Mutating a minibinder against protein-glutamate methylesterase

The target is protein-glutamate methylesterase from Pseudomonadota, possibly one domain of it: MTVVEANDGMEVKKGHAYLAPGNFHLAIRRRGHAYICRVTHTEKVNRHRPSVDVLFDSMVKEVGKHATGVILTGMGADGAPGLLRMREAGSHTIGQDEASSVVYGMPRAARELGAVEFELPLCKVASKMLRLSSKPKP

The starting binder is: MESEIVRLFQRVAREAEASGEVDSEEGLLFALEELLEKETPEVRRARRRGRARRLRVERVNVAILTENFQLIAAAFFVLVPRRRRR

The two are predicted to dock like this:
């Protein structure tokens, strides 16, 4: 799998991972039958840039139920509301459990909102992501 | 300069592919698990010596498109060594 730092306007290709650059938001936008990266320097969201909610909300708007949201170890609550909106849109959602988290902040906030469909130890997250991504949604 | 996080993920992905145990998509997903589960030797050494203030948090927001046209959005942090000042 190819891993790149996202630039604004990059086409999202199968088998590729796109990381938000430091100090920029990453979002996904649909363009026809493809997706592109949107990388922006707009104001911080939830006091962060990149903000997790920016990415997750773009999944709700541009992808819908064919997305999977994953929130793992991290400080604060950024991403919990967005993950809930992803779950409400029909996406699968995964949150890291407390026992395996270095900082049980973001995944705890998501669980408390009811955003987490599958609460898993870190060692089971990758296999779950594969199983969910290999099955078409009805 | 390419960020430390991008290089770290690229290294872990290459190591998973070189093992021959998984395809490239599986390799990345399991590499995320390994990266989050295991501290680097540098981070582990700093923790054991009580020098945790030499570490910094790097936030990771990543979007992945699978072969089945499924998007995965993941968010987390990793601990990395601070960059040395000149």
């Amino acid at each position: 799998m190819t891993v790149v730092e996202a630039n604004d306007g990059m086409e999202v290709k199968k088998g590729h991972a796109y990381l938000a650059p430091g100090n920029f938001h990453l979002a996904i936008r649909r363009r026809g039958h493809a997706y592109i990266c949107r990388v922006t320097h707009t104001e911080k969201v939830n006091r962060h840039r990149p903000s997790v909610d920016v990415l997750f909300d773009s999944m709700v708007k541009e992808v819908g139920k064919h997305a999977t949201g994953v929130i793992l170890t991290g400080m604060g609550a950024d991403g919990a509301p967005g993950l809930l909106r992803m779950r409400e849109a029909g996406s699968h959602t995964i949150g890291q459990d407390e026992a395996s988290s270095v900082v049980y902040g973001m995944p705890r906030a998501a669980r408390e909102l009811g955003a987490v469909e599958f609460e898993l130890p870190l060692c089971k997250v990758a296999s779950k992501m594969l199983r969910l991504s290999s099955k078409p949604k009805p | 300069m390419e960020s430390e996080i991008v290089r770290l993920f690229q290294r872990v992905a290459r190591e998973a592919e070189a093992s021959g145990e998984v395809d490239s998509e599986e390799g990345l997903l399991f590499a995320l698990e390994e990266l989050l589960e295991k501290e680097t030797p540098e981070v582990r050494r700093a923790r054991r010596r009580g020098r945790a203030r030499r570490l910094r948090v790097e936030r990771v927001n990543v979007a992945i498109l699978t072969e089945n046209f499924q998007l995965i959005a993941a968010a987390f942090f990793v601990l990395v060594p601070r960059r040395r000042r000149r």

All structures and binding effects here are computed, so however believable they seem, none has been measured.

Trial 1. We make E26I and A63K in the starting binder, our first reference, and the variant underperforms badly in silico. In the reference, E26 in the second helix lies against target L130, while A63 in the first strand pairs its backbone with target Y18 and touches target I28. The variant cannot be placed reliably, so we have no new contacts to inspect. A charged lysine may fit poorly in that hydrophobic spot, but either mutation could be responsible. We keep the reference.

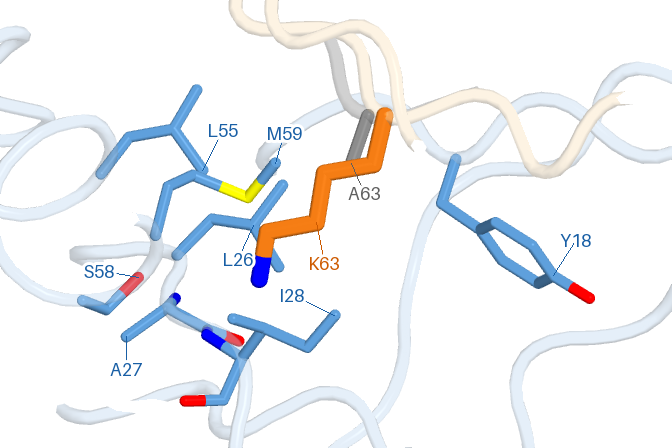
A63K near target Y18, L26, I28 and L55, with the old side chain gray, the new one orange and target residues blue. The close-ups each come from a single predicted structure, whose polar contacts are dashed; the discussion ignores those that don't recur across predictions.

Trial 2. With T40Q and F77E, the binder comes out ahead in the prediction. Loop position 40 has no lasting contact with the target in either form. At the end of the second strand, F77 rests on target T73, G74 and V103. Glutamate keeps the backbone pairing with T73 and the contact with G74, gives up V103, and hydrogen-bonds to the backbone of target M75. Binder R59 also gains a bond to the backbone of target P50. This site may prefer a polar partner to a ring, though neither mutation is tested alone. Both enter the reference.

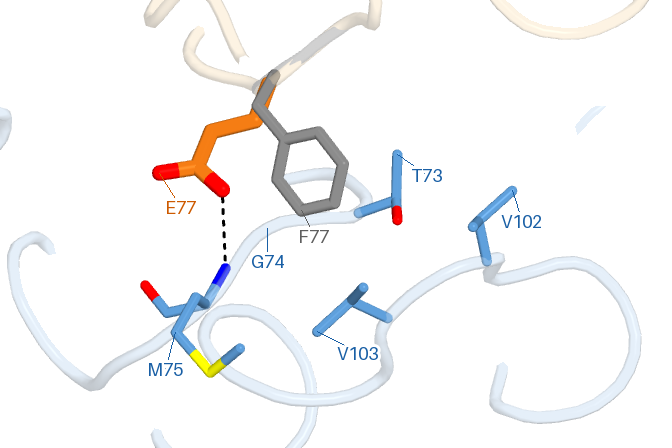
F77E beside target T73, G74, M75 and V103.

Trial 3. Next come F30Y and E77F, which together fall behind in the prediction. In the second helix, either ring at position 30 touches target A126. The restored F77 covers more surface, including target V103, but cannot make glutamate's hydrogen bond to target M75. Binder R59 also loses its bonds to target H48 and P50. This supports a polar residue at 77, although F30Y may share the cost. The reference stands.

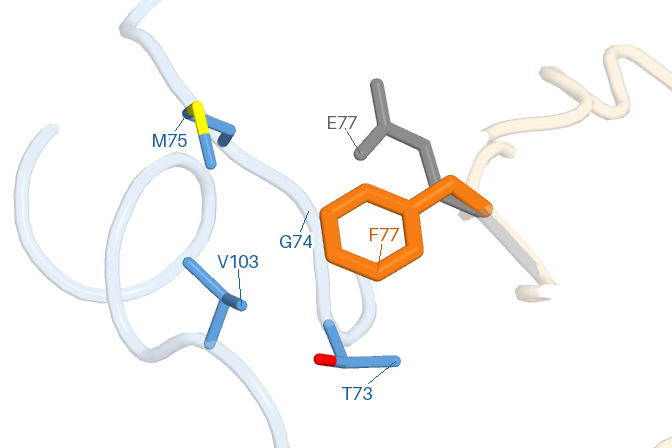
E77F with target T73, G74, M75 and V103.

Trial 4. The pair V6A and A63P outperforms the reference in silico. In the first helix, V6 touches target E5 and L19, whereas alanine only grazes target V3 and L19. Proline at 63 keeps the backbone bond to target Y18, presumably through its carbonyl, and extends the side-chain contact from target I28 to Y18, L26 and L55. A compact, nonpolar ring plausibly fills this hollow better than alanine, and without lysine's charge. We cannot separate the mutations, and we carry both forward.

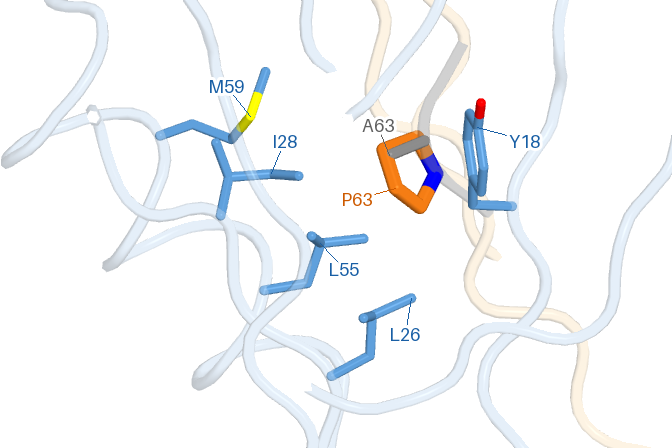
A63P among target Y18, L26, I28 and L55.

Trial 5. Now we try E2N with N61T, and the design underperforms in silico. Near the binder's amino terminus, E2 only brushes target E5, while asparagine bonds to the backbone of target A20 and P21. In the first strand, N61 pairs with target A20, bonds to the backbone of target S51, and touches target P50 and V52. Threonine makes neither bond and simply leans on target V52 and L55. The new bonds at 2 may not make up for those lost at 61. We adopt neither mutation.

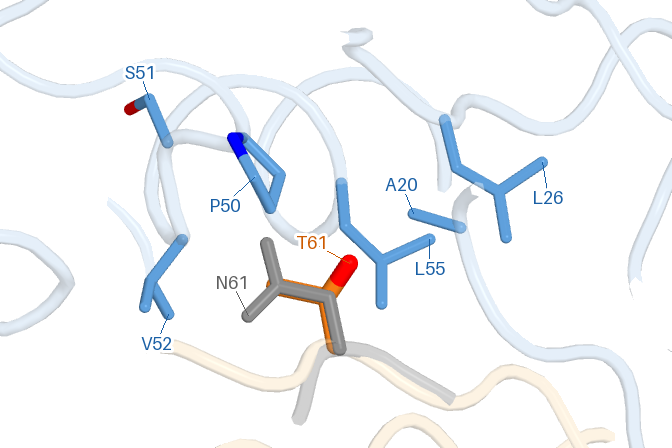
N61T near target A20, P50, S51, V52 and L55.

Trial 6. R59K and E67Q put the binder far behind in the prediction. In the first strand, R59 hydrogen-bonds to target H48 and the backbone of P50, and forms a salt bridge with target D78. E67, in the loop between the strands, only skims target K14 and G15. The variant yields no trustworthy binding arrangement. Lysine keeps the charge but lacks arginine's broad, branched tip, so it may not serve all those partners at once. E67Q remains a possible contributor, and the reference is unchanged.

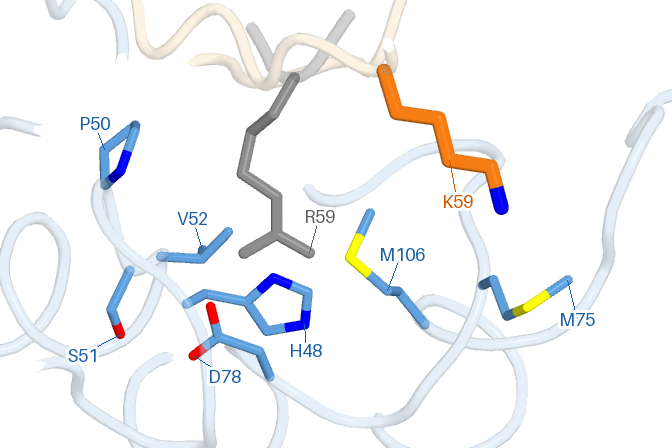
R59K near target H48, P50 and D78, with the variant laid onto the earlier design's pose.

Trial 7. The variant carrying F9L and L28Y underperforms by a wide margin in silico. F9, in the first helix, sits against target V3 and L19, and L28, in the second, against target H16 and A17. Neither replacement keeps a stable contact, and binder Q10 also slips off target V3. Shrinking one hydrophobic side chain while enlarging the other may disturb how the helices meet the target. We discard both.

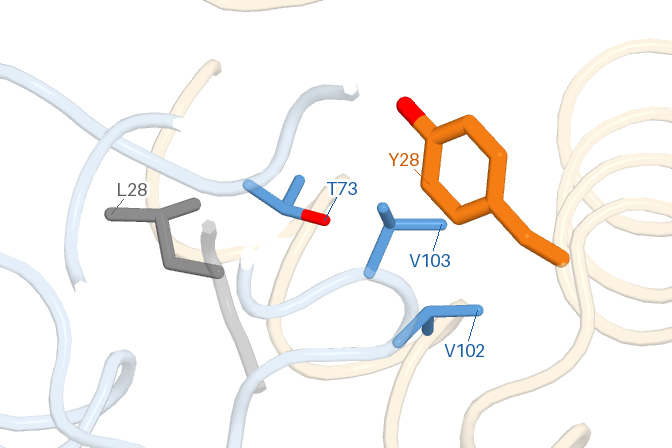
L28Y with target T73, V102 and V103, the old binder laid onto the new pose.

Trial 8. On its own, L36V comes out ahead in the prediction. Leucine, late in the second helix, reaches target L72, T73 and L122, while valine touches only L122. Meanwhile binder E37 settles against target L122, and binder R59 against target V52 and D78. The shorter side chain may let its neighbours seat better, although the contacts alone do not explain the gain. V36 joins the reference.

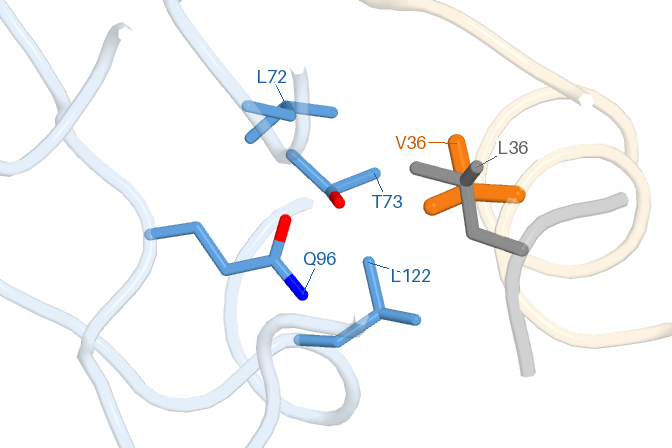
L36V beside target L72, T73 and L122.

Trial 9. We introduce E17Q and E33Q, and the result outperforms the reference in silico. In the first helix, E17 has no persistent partner, whereas glutamine hydrogen-bonds to target T2. In the second helix, Q33 keeps glutamate's contacts with target L122, C123 and A126, including the bond to the A126 backbone, and adds a bond to the C123 backbone. An amide can donate hydrogen bonds as well as accept them, which may suit both sites. We keep both without knowing which matters more.

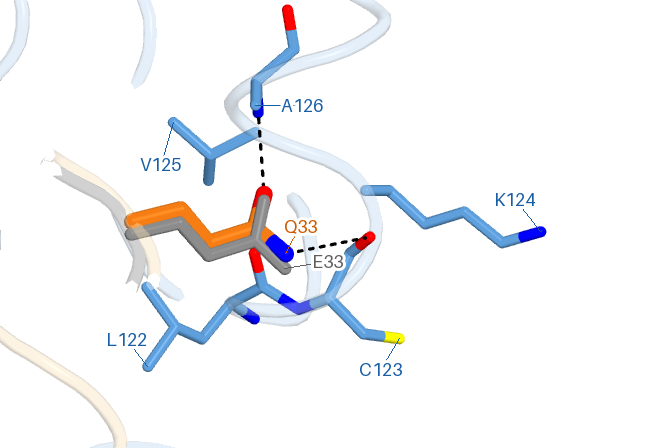
E33Q alongside target L122, C123 and A126.

Trial 10. A73P, made alone, lands behind the reference in the prediction. In the second strand, A73 nestles against target L55, F56 and M59 and pairs its backbone with target T68 and V70. Proline touches more, adding target T68, G69 and M86, but loses the backbone bond to T68. Proline has no amide hydrogen to donate, and that probably outweighs the extra contact. At 63, by contrast, the pairing survives. We stay with alanine.

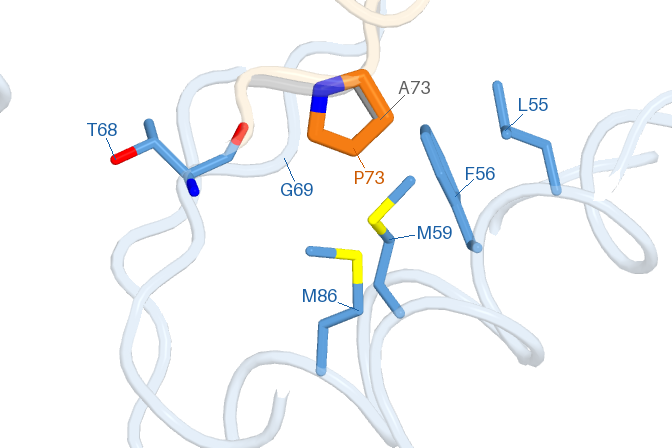
A73P among target L55, F56, M59, T68, G69 and M86.

Trial 11. Combining N61T with A73P gives a design that underperforms severely in silico. P73 again lacks the bond to target T68. T61 keeps the pairing with target A20 this time, but loses the bond to target S51 and the contact with target P50. Binder R59 trades its bond to the target's P50 backbone for one to M75. The deficit exceeds that of A73P alone, suggesting that threonine adds its own cost. Neither mutation is retained.

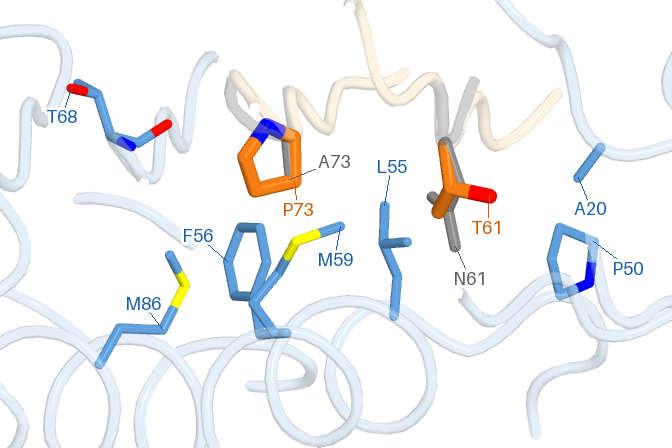
A73P and N61T with target A20, P50, L55, F56 and T68.

Trial 12. When S24D accompanies A73P, the prediction puts the binder well behind. Early in the second helix, serine just grazes target T2, and aspartate just grazes target M1. P73 once more forfeits its bond to target T68, and binder Q17 loses its bond to target T2. Aspartate may unsettle this corner, though its faint contact says little about why the pair trails A73P alone. The reference holds.

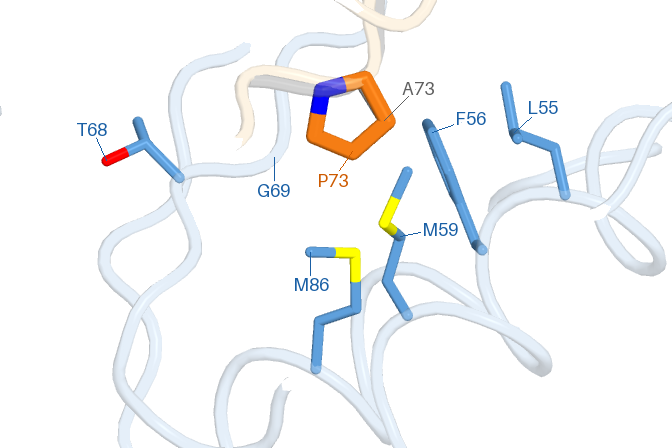
A73P with target L55, F56, M59, T68, G69 and M86.

Trial 13. The single mutation V43Y underperforms in silico. Valine, in the third helix, makes no regular contact with the target, and tyrosine reaches target V102. The contacts do not account for the decline, but they show that touching more of the target need not help. We keep valine.

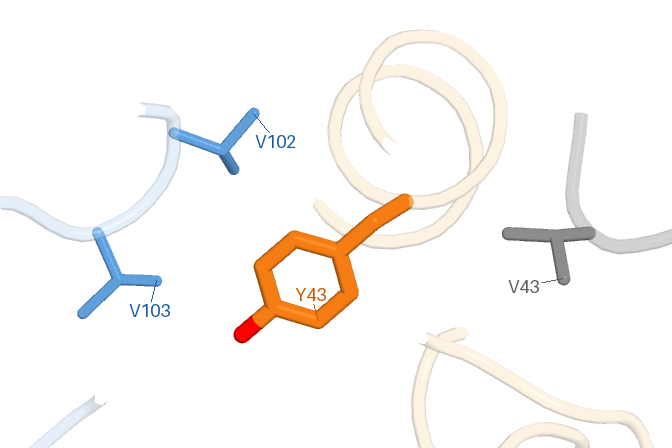
V43Y near target V102 and V103, the old binder laid onto the new pose.

Trial 14. Taken by itself, E2N comes out far behind in the prediction. E2 has no settled partner in this reference, and asparagine now lies against target E5, without the bonds seen in trial 5. Elsewhere, binder Q17 loses its bond to target T2, Q33 its bond to target C123, and V62 its contact with target Y18. The binder may shift as a whole, for reasons the local contact does not reveal. E2 stays.

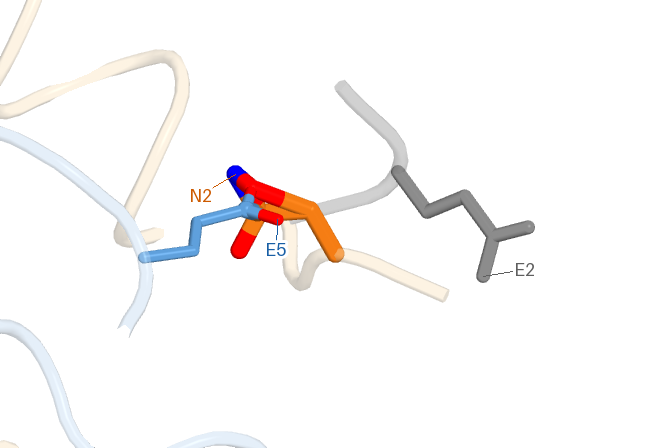
E2N next to target E5.

Trial 15. N61T alone underperforms heavily in silico. As in trial 5, threonine touches target V52 and L55 but bonds to neither A20 nor S51, and binder R59 lets go of target P50. Every threonine variant lacks the S51 bond, so asparagine's longer amide side chain probably helps to anchor this end of the strand. We retain N61.

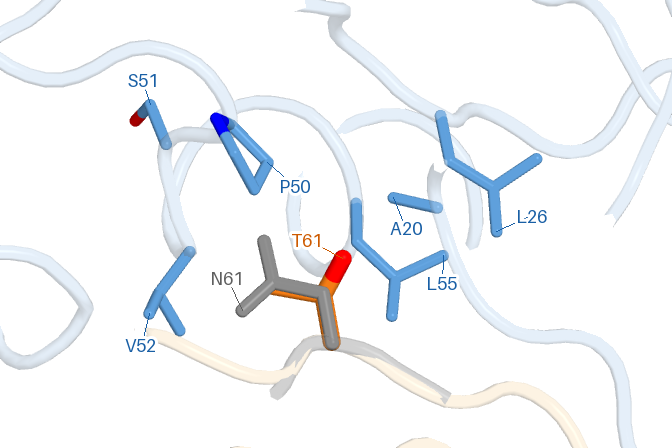
N61T with target A20, P50, S51, V52 and L55.

Trial 16. With I5A and L29V, the design finishes a long way behind in the prediction. Position 5, in the first helix, only brushes target L19 either way. In the second helix, valine keeps leucine's contacts with target M129 and L130 and adds A126. However, binder Q17, Q33 and N68 lose their bonds to target T2, C123 and S133, respectively. Smaller side chains may change how the helices sit, but we cannot assign the loss to either one. The reference remains.

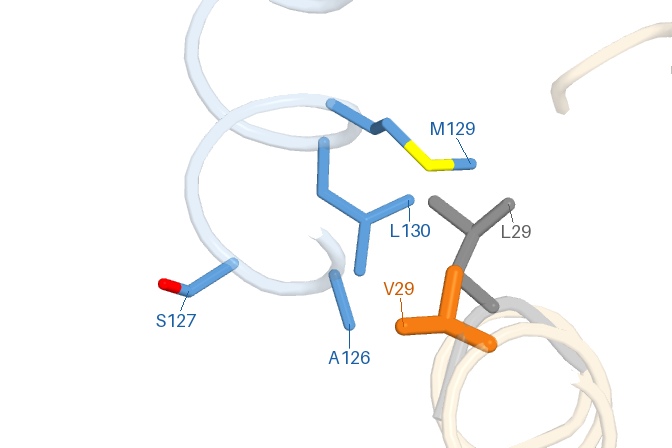
L29V beside target A126, M129 and L130.

The best design overall is the reference from trial 9, carrying V6A, E17Q, E33Q, L36V, T40Q, A63P and F77E. It far outperforms the start in silico, and its interface is predicted with confidence.

Its sequence is: MESEIARLFQRVAREAQASGEVDSEEGLLFALQELVEKEQPEVRRARRRGRARRLRVERVNVPILTENFQLIAAAFEVLVPRRRRR

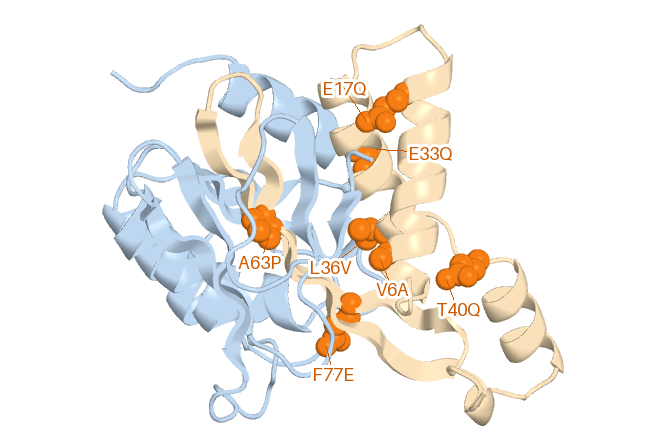
The whole final complex, with the target pale blue, the binder pale orange and the side chains that differ from the start as orange spheres.

So what does this target want? The predictions favor two binder strands that pair with its backbone, one along target G15 to A20 and the other along target H66 to T73. On the first, they favor arginine at 59 for target H48, P50 and D78, asparagine at 61 for target S51, and a compact proline at 63 for the hollow around target L26, I28 and L55. On the second, they favor alanine at 73, with its backbone free to donate a hydrogen bond, and glutamate at 77 beside target M75.

In the helices, the favored binder places hydrophobic F9 against target V3 and L19, L28 against target H16 and A17, and L29 against target M129 and L130. It has a short valine at 36 by target L122, and glutamines at 17 and 33 for target T2, C123 and A126. Of all these preferences, only those at 36, 61 and 73 rest on single mutations.

The predictions argue against threonine at 61, proline at 73, asparagine at 2 and tyrosine at 43. On evidence from pairs, they also caution against lysine at 59 or 63, aspartate at 24, and resizing the helices' other hydrophobic residues. Above all, they favor preserving the interface's hydrogen bonds over simply adding contact.